User: What surface does the nanobody cover on this LAGLIDADG homing endonuclease from Oscillospiraceae?

Target: MMTAKINFITNNLLVDMTCRENELRSSLQNIGILIVPNMIYLDNRRTLQIQLNANDEVGEIVKTLINTERDTLGTVQRLCRSVYCLNAKHRAELIEMIENGEITTAAEGIEMAKRLREPVQMCR

Starting nanobody: QVQLVESGGGLVQAGDSLRLSCAASGRTSSILQMGWFRQAPGKERERVASISWIDGTTDYADSVKGRFTISRDNAKRTLYLQMNTLKPEDTAVYYCAAVDSEFEFYWGQGTQVTVSS

Predicted complex (target, then binder):
């Protein structure tokens, strides 16, 4: 899906963005960032630098929903996690909606993934 | 927009305690997190302790856990570092840092702590 490379002073962190929110928070805390992911904007050009790298075709398509000027690290985590937790059929349906321009924002992607997700589907 | 001034450093013996203070002034209402960093000669600056200005959550580097305590006084806009059981390897310049809501970092000039054996 997608990884975030997070540089904070002399510390570097590489995070799989399909992780759970609490795992992202713990990773940030281990390098001294106590600020919650929903308050960490991607357009942060000073001391905290965030680089998003897609690592497969699904990730490249999902990345097109991300607005680097307005979205937060928390939004990226929720988007990637929500898509990751779909079964293959529903993930393919969501990807088609993105490619067709029916979904253009991270918020729309998260909401559609919730509608597509089956209630009993477990996600690791 | 935020000015930080450290104080309380000095020369002490191993096993002694010191209390560092950091006074924050300027646009302090936007501060989300503060912390202490240190830099010894020939080494990179390292995190010592952090505290959330929102909920008071703290975090410590492994090397100082159980010996150092970070705390705050919101009314005075002051950050503290209580350093107990000091060791020669704690010798460094200690820097106060603050992070604002735009994720801008502010640094003080530093205060020297020297621990002799």
């Amino acid at each position: 899906m997608m990884t975030a490379k997070i540089n904070f002073i002399t510390n570097n962190l590489l995070v799989d963005m399909t992780c759970r929110e609490n795992e992202l928070r713990s990773s940030l805390q281990n390098i001294g960032i106590l600020i919650v992911p929903n308050m960490i904007y991607l357009d942060n050009r000073r001391t905290l630098q965030i680089q998003l790298n897609a690592n497969d075709e699904v990730g490249e398509i999902v990345k097109t929903l991300i607005n680097t000027e307005r979205d937060t690290l928390g939004t990226v985590q929720r988007l990637c996690r929500s898509v990751y937790c779909l079964n293959a059929k529903h993930r393919a349906e969501l990807i088609e909606m993105i490619e067709n321009g029916e979904i253009t924002t991270a918020a729309e992607g998260i909401e559609m993934a919730k509608r597509l997700r089956e209630p009993v589907q477990m996600c690791r | 927009q935020v000015q930080l001034v450290e104080s309380g450093g000095g020369l002490v013996q191993a096993g002694d305690s010191l209390r560092l203070s950091c006074a924050a002034s300027g646009r302090t209402s936007s501060i989300l997190q503060m912390g202490w960093f240190r830099q010894a000669p020939g080494k990179e600056r390292e995190r010592v302790a952090s505290i959330s200005w929102i909920d008071g959550t703290t975090d410590y580097a492994d090397s100082v856990k159980g010996r150092f305590t970070i705390s705050r006084d919101n009314a005075k806009r002051t950050l503290y570092l209580q350093m107990n059981t000091l060791k020669p390897e704690d010798t460094a310049v200690y820097y106060c840092a603050a992070v604002d809501s735009e994720f801008e970092f502010y640094w003080g000039q530093g205060t020297q702590v020297t621990v002799s054996s």

Reply: It covers a largely hydrophobic patch built from the target's loop residues G32 to V36 and strand residues F8 and L48. Nearby are I9, I40, R46 and T47 in loops, and R25, Q29 and M39 in helices. Numbering is sequential along each chain, with no antibody scheme. All structures and binding outcomes here are computed predictions, not measurements.

User: What does Q33->R in the binder's CDR1 do?

Reply: It gives a predicted loss. The swap replaces a neutral amide with a longer, positive side chain, but neither the start nor the variant has a reliable pose, so contacts cannot explain it.

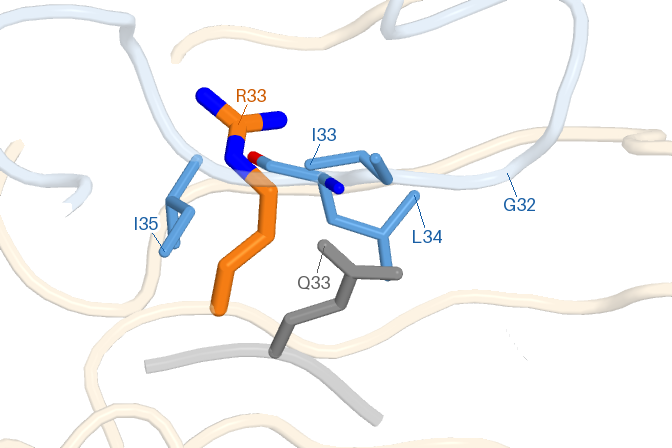
Q33->R near target G32 to I35, with the old side chain gray, the new one orange and target residues blue. Here and below, any dashes link polar atoms that lie close in one sampled model; the text follows the consensus of the predictions, so the two can differ.

User: And L32->I, next door?

Reply: This is also a predicted loss. Isoleucine is equally hydrophobic but branches closer to the backbone. With the binder's placement still uncertain, the cause is unclear.

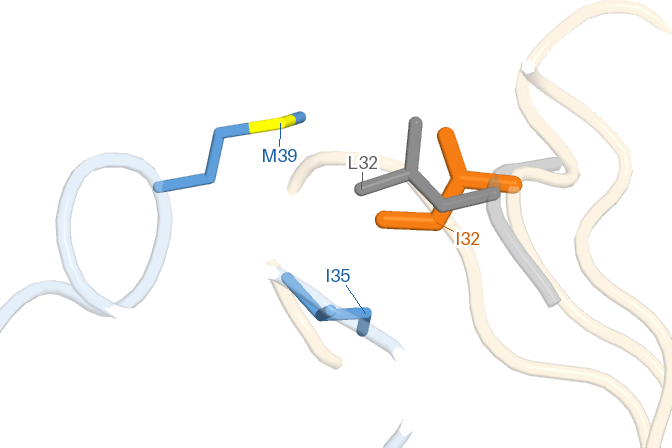
L32->I with target I35 and M39.

User: What about S50->N + F105->Y, in CDR2 and CDR3?

Reply: Together they bring a predicted loss. One introduces an amide and the other a ring hydroxyl, but there is no dependable pose, and the blame cannot be divided.

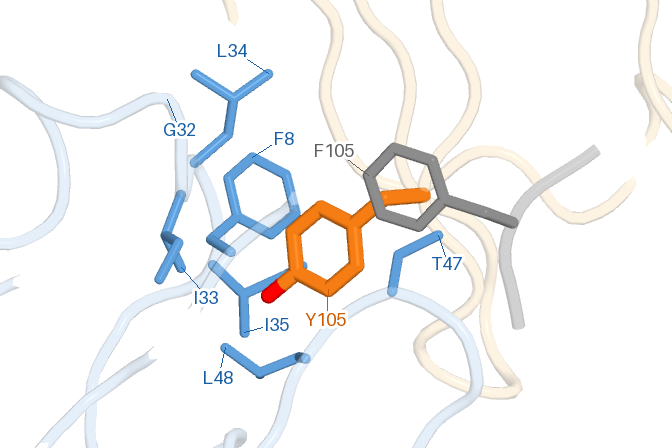
F105->Y with target F8, G32 to I35, T47 and L48.

User: How does D59->Y in CDR2 fare?

Reply: The prediction is essentially unchanged. Trading an acid for an aromatic ring leaves the docking unresolved.

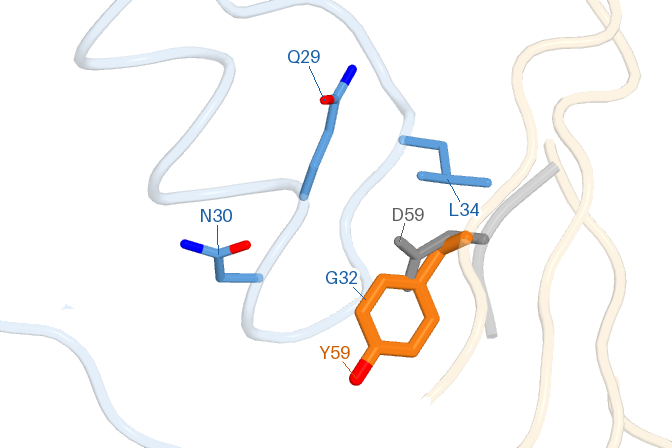
D59->Y with target Q29, N30, G32 and L34.

User: And S50->T?

Reply: A predicted loss follows. Threonine keeps the hydroxyl and adds a methyl, with no trustworthy contacts to interpret. The starting design remains the current lead.

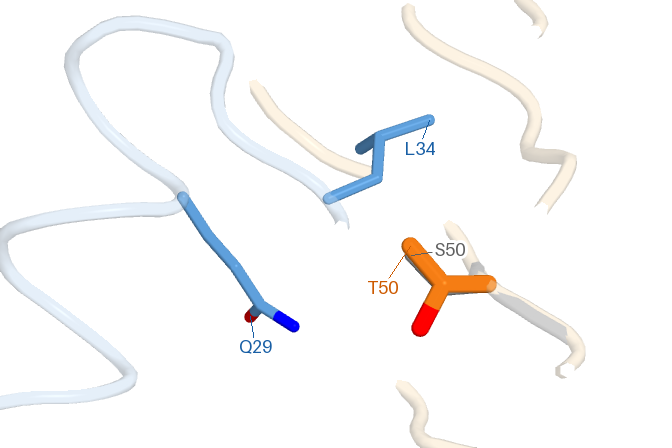
S50->T with target Q29 and L34.

User: What happens with V99->I in CDR3?

Reply: It yields a predicted gain and becomes the current lead. A confident pose appears, with binder I99 resting against target F8 and I35. The extra carbon plausibly helps it reach these two hydrophobic side chains.

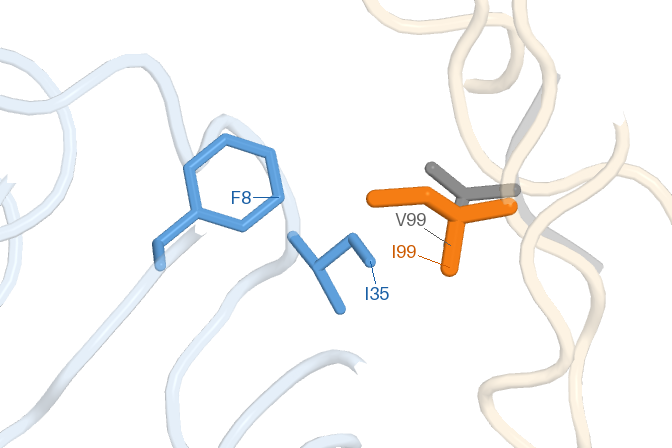
V99->I with target F8 and I35.

User: What does S50->N do alone on that lead?

Reply: It makes no real predicted difference and is not kept. Serine and asparagine both lie against target L34, whose side chain offers neither a hydrogen-bond partner.

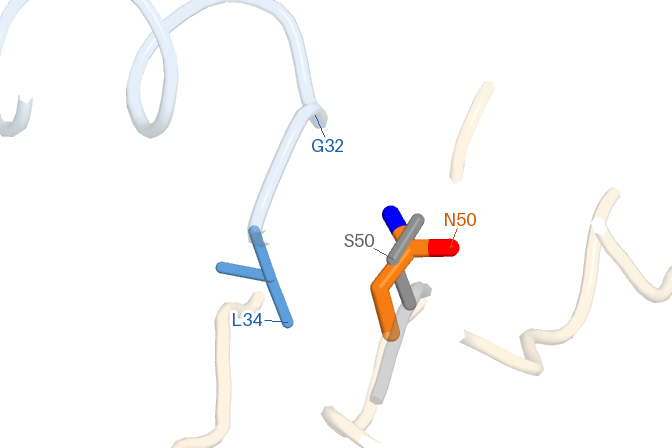
S50->N with target G32 and L34.

User: And I51->L in CDR2?

Reply: The predicted result is level, so the lead stands. Either isomer only grazes target L34, which may be why the branching matters little.

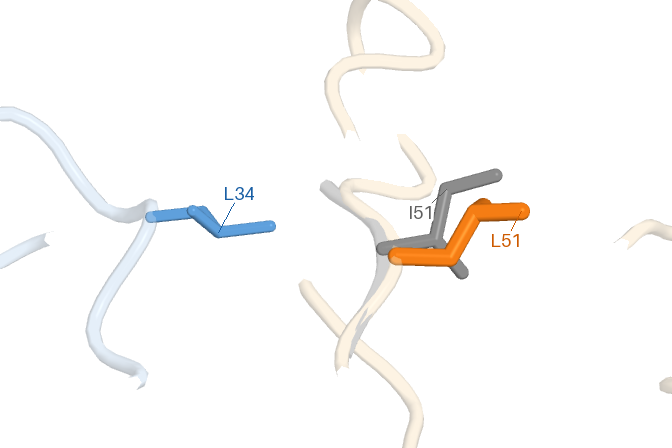
I51->L with target L34.

User: How about E102->Y in CDR3?

Reply: Again there is no predicted change, and the swap is dropped. Glutamate could in principle pair with target R45, but it merely brushes that residue, as does tyrosine.

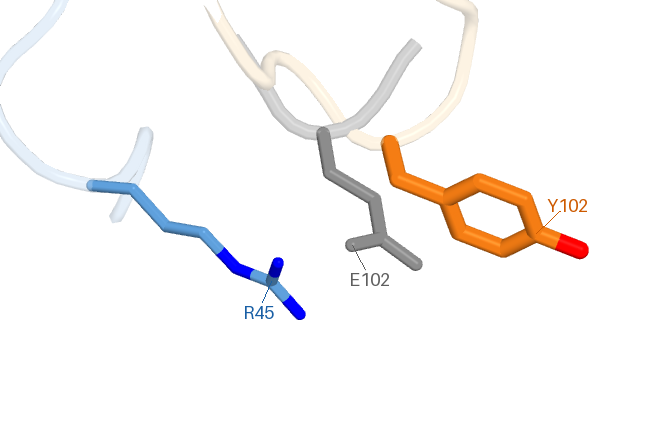
E102->Y with target R45.

User: What comes of S50->R + F103->W, in CDR2 and CDR3?

Reply: The pair earns a predicted gain and becomes the current lead. Binder position 50 switches from target L34 to G32. Binder F103 lay against target I35, I40 and L48; the larger W103 contacts F8, I33, I35, R45 and L48. Its backbone also makes two hydrogen bonds with target T47, one of them main chain to main chain.

The whole binder shifts. Its I54 now meets target M39, its T57 hydrogen-bonds to R25, and its E104 leans on R46. Meanwhile binder L32, F37 and R47 leave target M39, I9 and G32, respectively. The broad indole seems suited to this hydrophobic patch, but this variant alone cannot credit either swap.

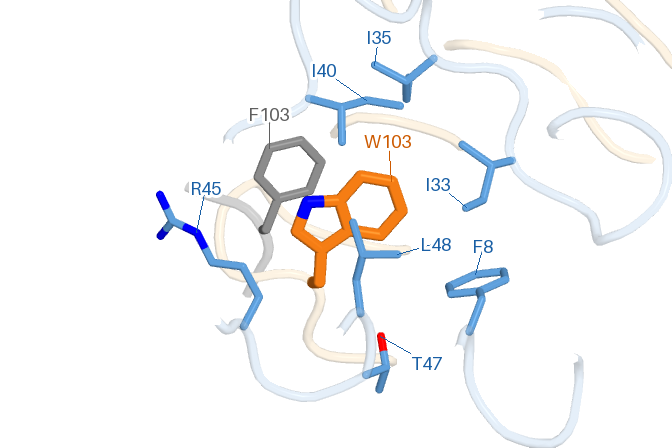
F103->W with target F8, I33, I35, I40, R45, T47 and L48.

User: What about F105->L in CDR3?

Reply: This is a predicted gain, and it is carried into the current lead. Binder F105 sat against target F8 and I9, whereas leucine only skims I9 and T47. Reduced contact does not itself explain the result, though a smaller side chain might let neighboring residues settle better.

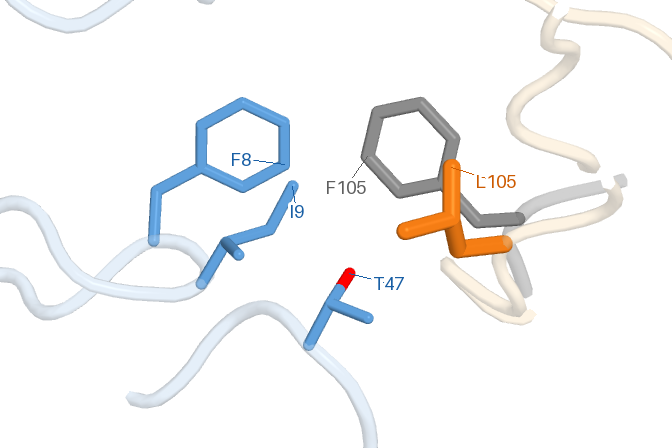
F105->L with target F8, I9 and T47.

User: And S52->R in CDR2?

Reply: The predicted loss is large, so the lead holds. Binder S52 lightly touches target L34 and I35, and with arginine the pose becomes unreliable. A long, charged side chain may not fit beside that hydrophobic loop.

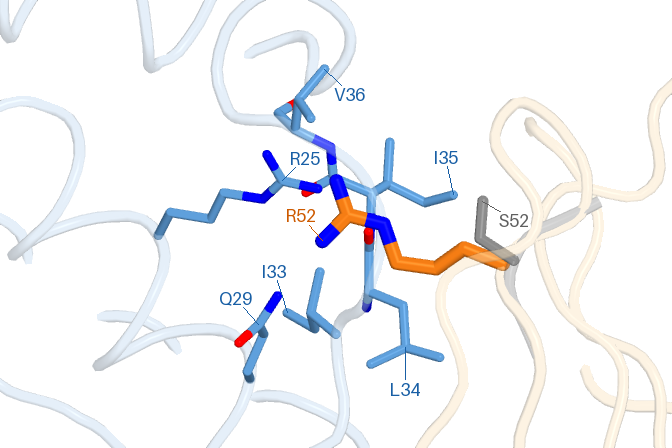
S52->R with target R25, Q29 and I33 to V36.

User: How does Q33->P + L105->I, in CDR1 and CDR3, turn out?

Reply: It suffers a large predicted loss and is set aside. In the lead, binder Q33 hydrogen-bonds to the backbone of target G32 and L34, while L105 has only glancing contacts. The variant has no dependable placement. Proline cannot supply those bonds and restricts the loop, making it a likely culprit, but the isoleucine may contribute.

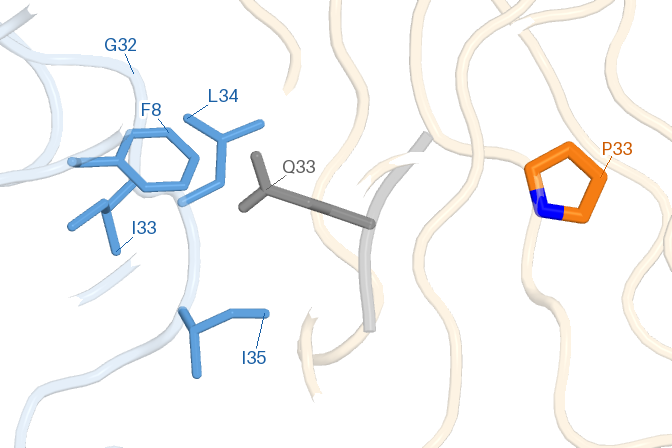
Q33->P with target F8 and G32 to I35.

User: What about R50->V + W103->P?

Reply: A large predicted loss results, leaving the lead in place. Binder position 50 moves from target G32 to L34. P103 touches target N44 and retains one hydrogen bond to T47, but gives up tryptophan's hydrophobic contacts and the main-chain pairing.

The binder shifts, bringing its L32 onto target M39 and its F37 onto F8 and I9. Its I54 leaves M39, and both its D55 salt bridge and its T57 hydrogen bond to target R25 disappear. Proline lacks a broad ring and a backbone NH, which could explain much of this, although the two swaps are not separated.

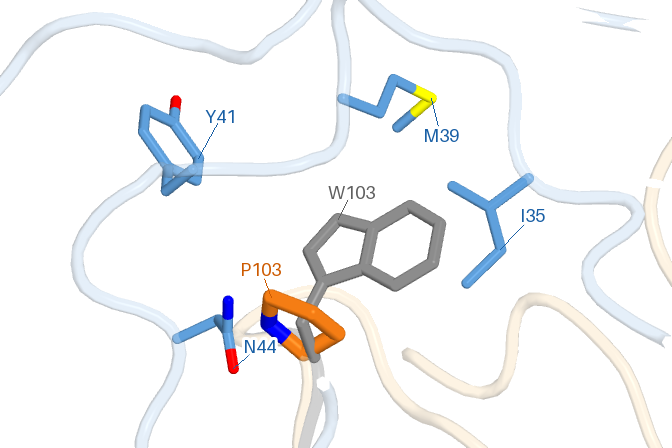
W103->P with target I35, M39, Y41 and N44.

User: And W103->F alone?

Reply: That causes a large predicted loss, so tryptophan stays. Phenylalanine still reaches target F8, I35 and L48, adds R45 and keeps one hydrogen bond to T47. However, it loses I33 and the main-chain pairing with T47. This isolates tryptophan's importance in the current lead: the larger ring probably fills the patch while positioning the CDR3 backbone.

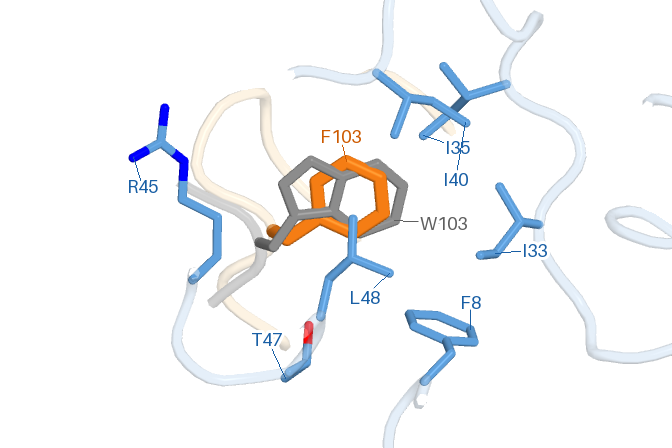
W103->F with target F8, I33, I35, I40, R45, T47 and L48.

User: Which design is best overall?

Reply: The one carrying S50->R + V99->I + F103->W + F105->L, a large predicted gain over the start, with a confidently modelled interface.

Final nanobody: QVQLVESGGGLVQAGDSLRLSCAASGRTSSILQMGWFRQAPGKERERVARISWIDGTTDYADSVKGRFTISRDNAKRTLYLQMNTLKPEDTAVYYCAAIDSEWELYWGQGTQVTVSS

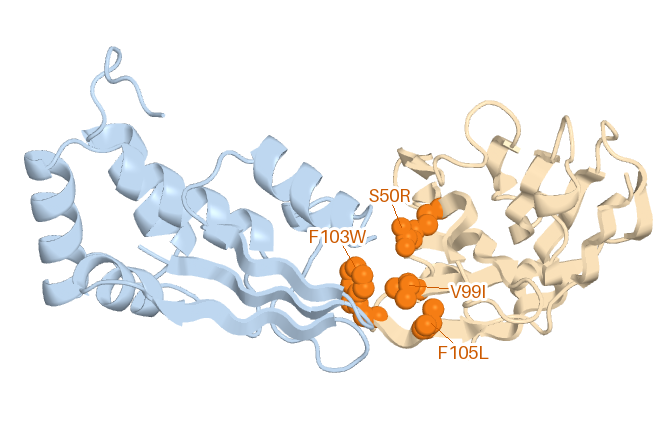
The final complex, with the target pale blue, the binder pale orange and side chains that differ from the start as orange spheres.

User: What does this target want from a binder?

Reply: The predictions favor a hydrophobic center with polar contacts around it. Binder position 103 calls for tryptophan, covering target F8, I33, I35 and L48 while its backbone bonds to T47. Isoleucine is preferred to valine at binder 99, against target F8, and leucine to phenylalanine at 105. Binder L32 and I54 add hydrophobic contact with target I35 and M39, respectively.

Among the polar residues, binder Q33 bonds to the target backbone at G32 and L34, D55 and T57 engage target R25, and E104 forms a salt bridge with target R46. Binder R50 rests on target G32, though its separate contribution is unknown.

The predictions disfavor a smaller ring at binder 103, arginine at 52, and the combinations placing proline at 33 or 103. Arginine at 33, isoleucine at 32 and threonine at 50 are also disfavored, but only on evidence from the uncertainly docked starting design.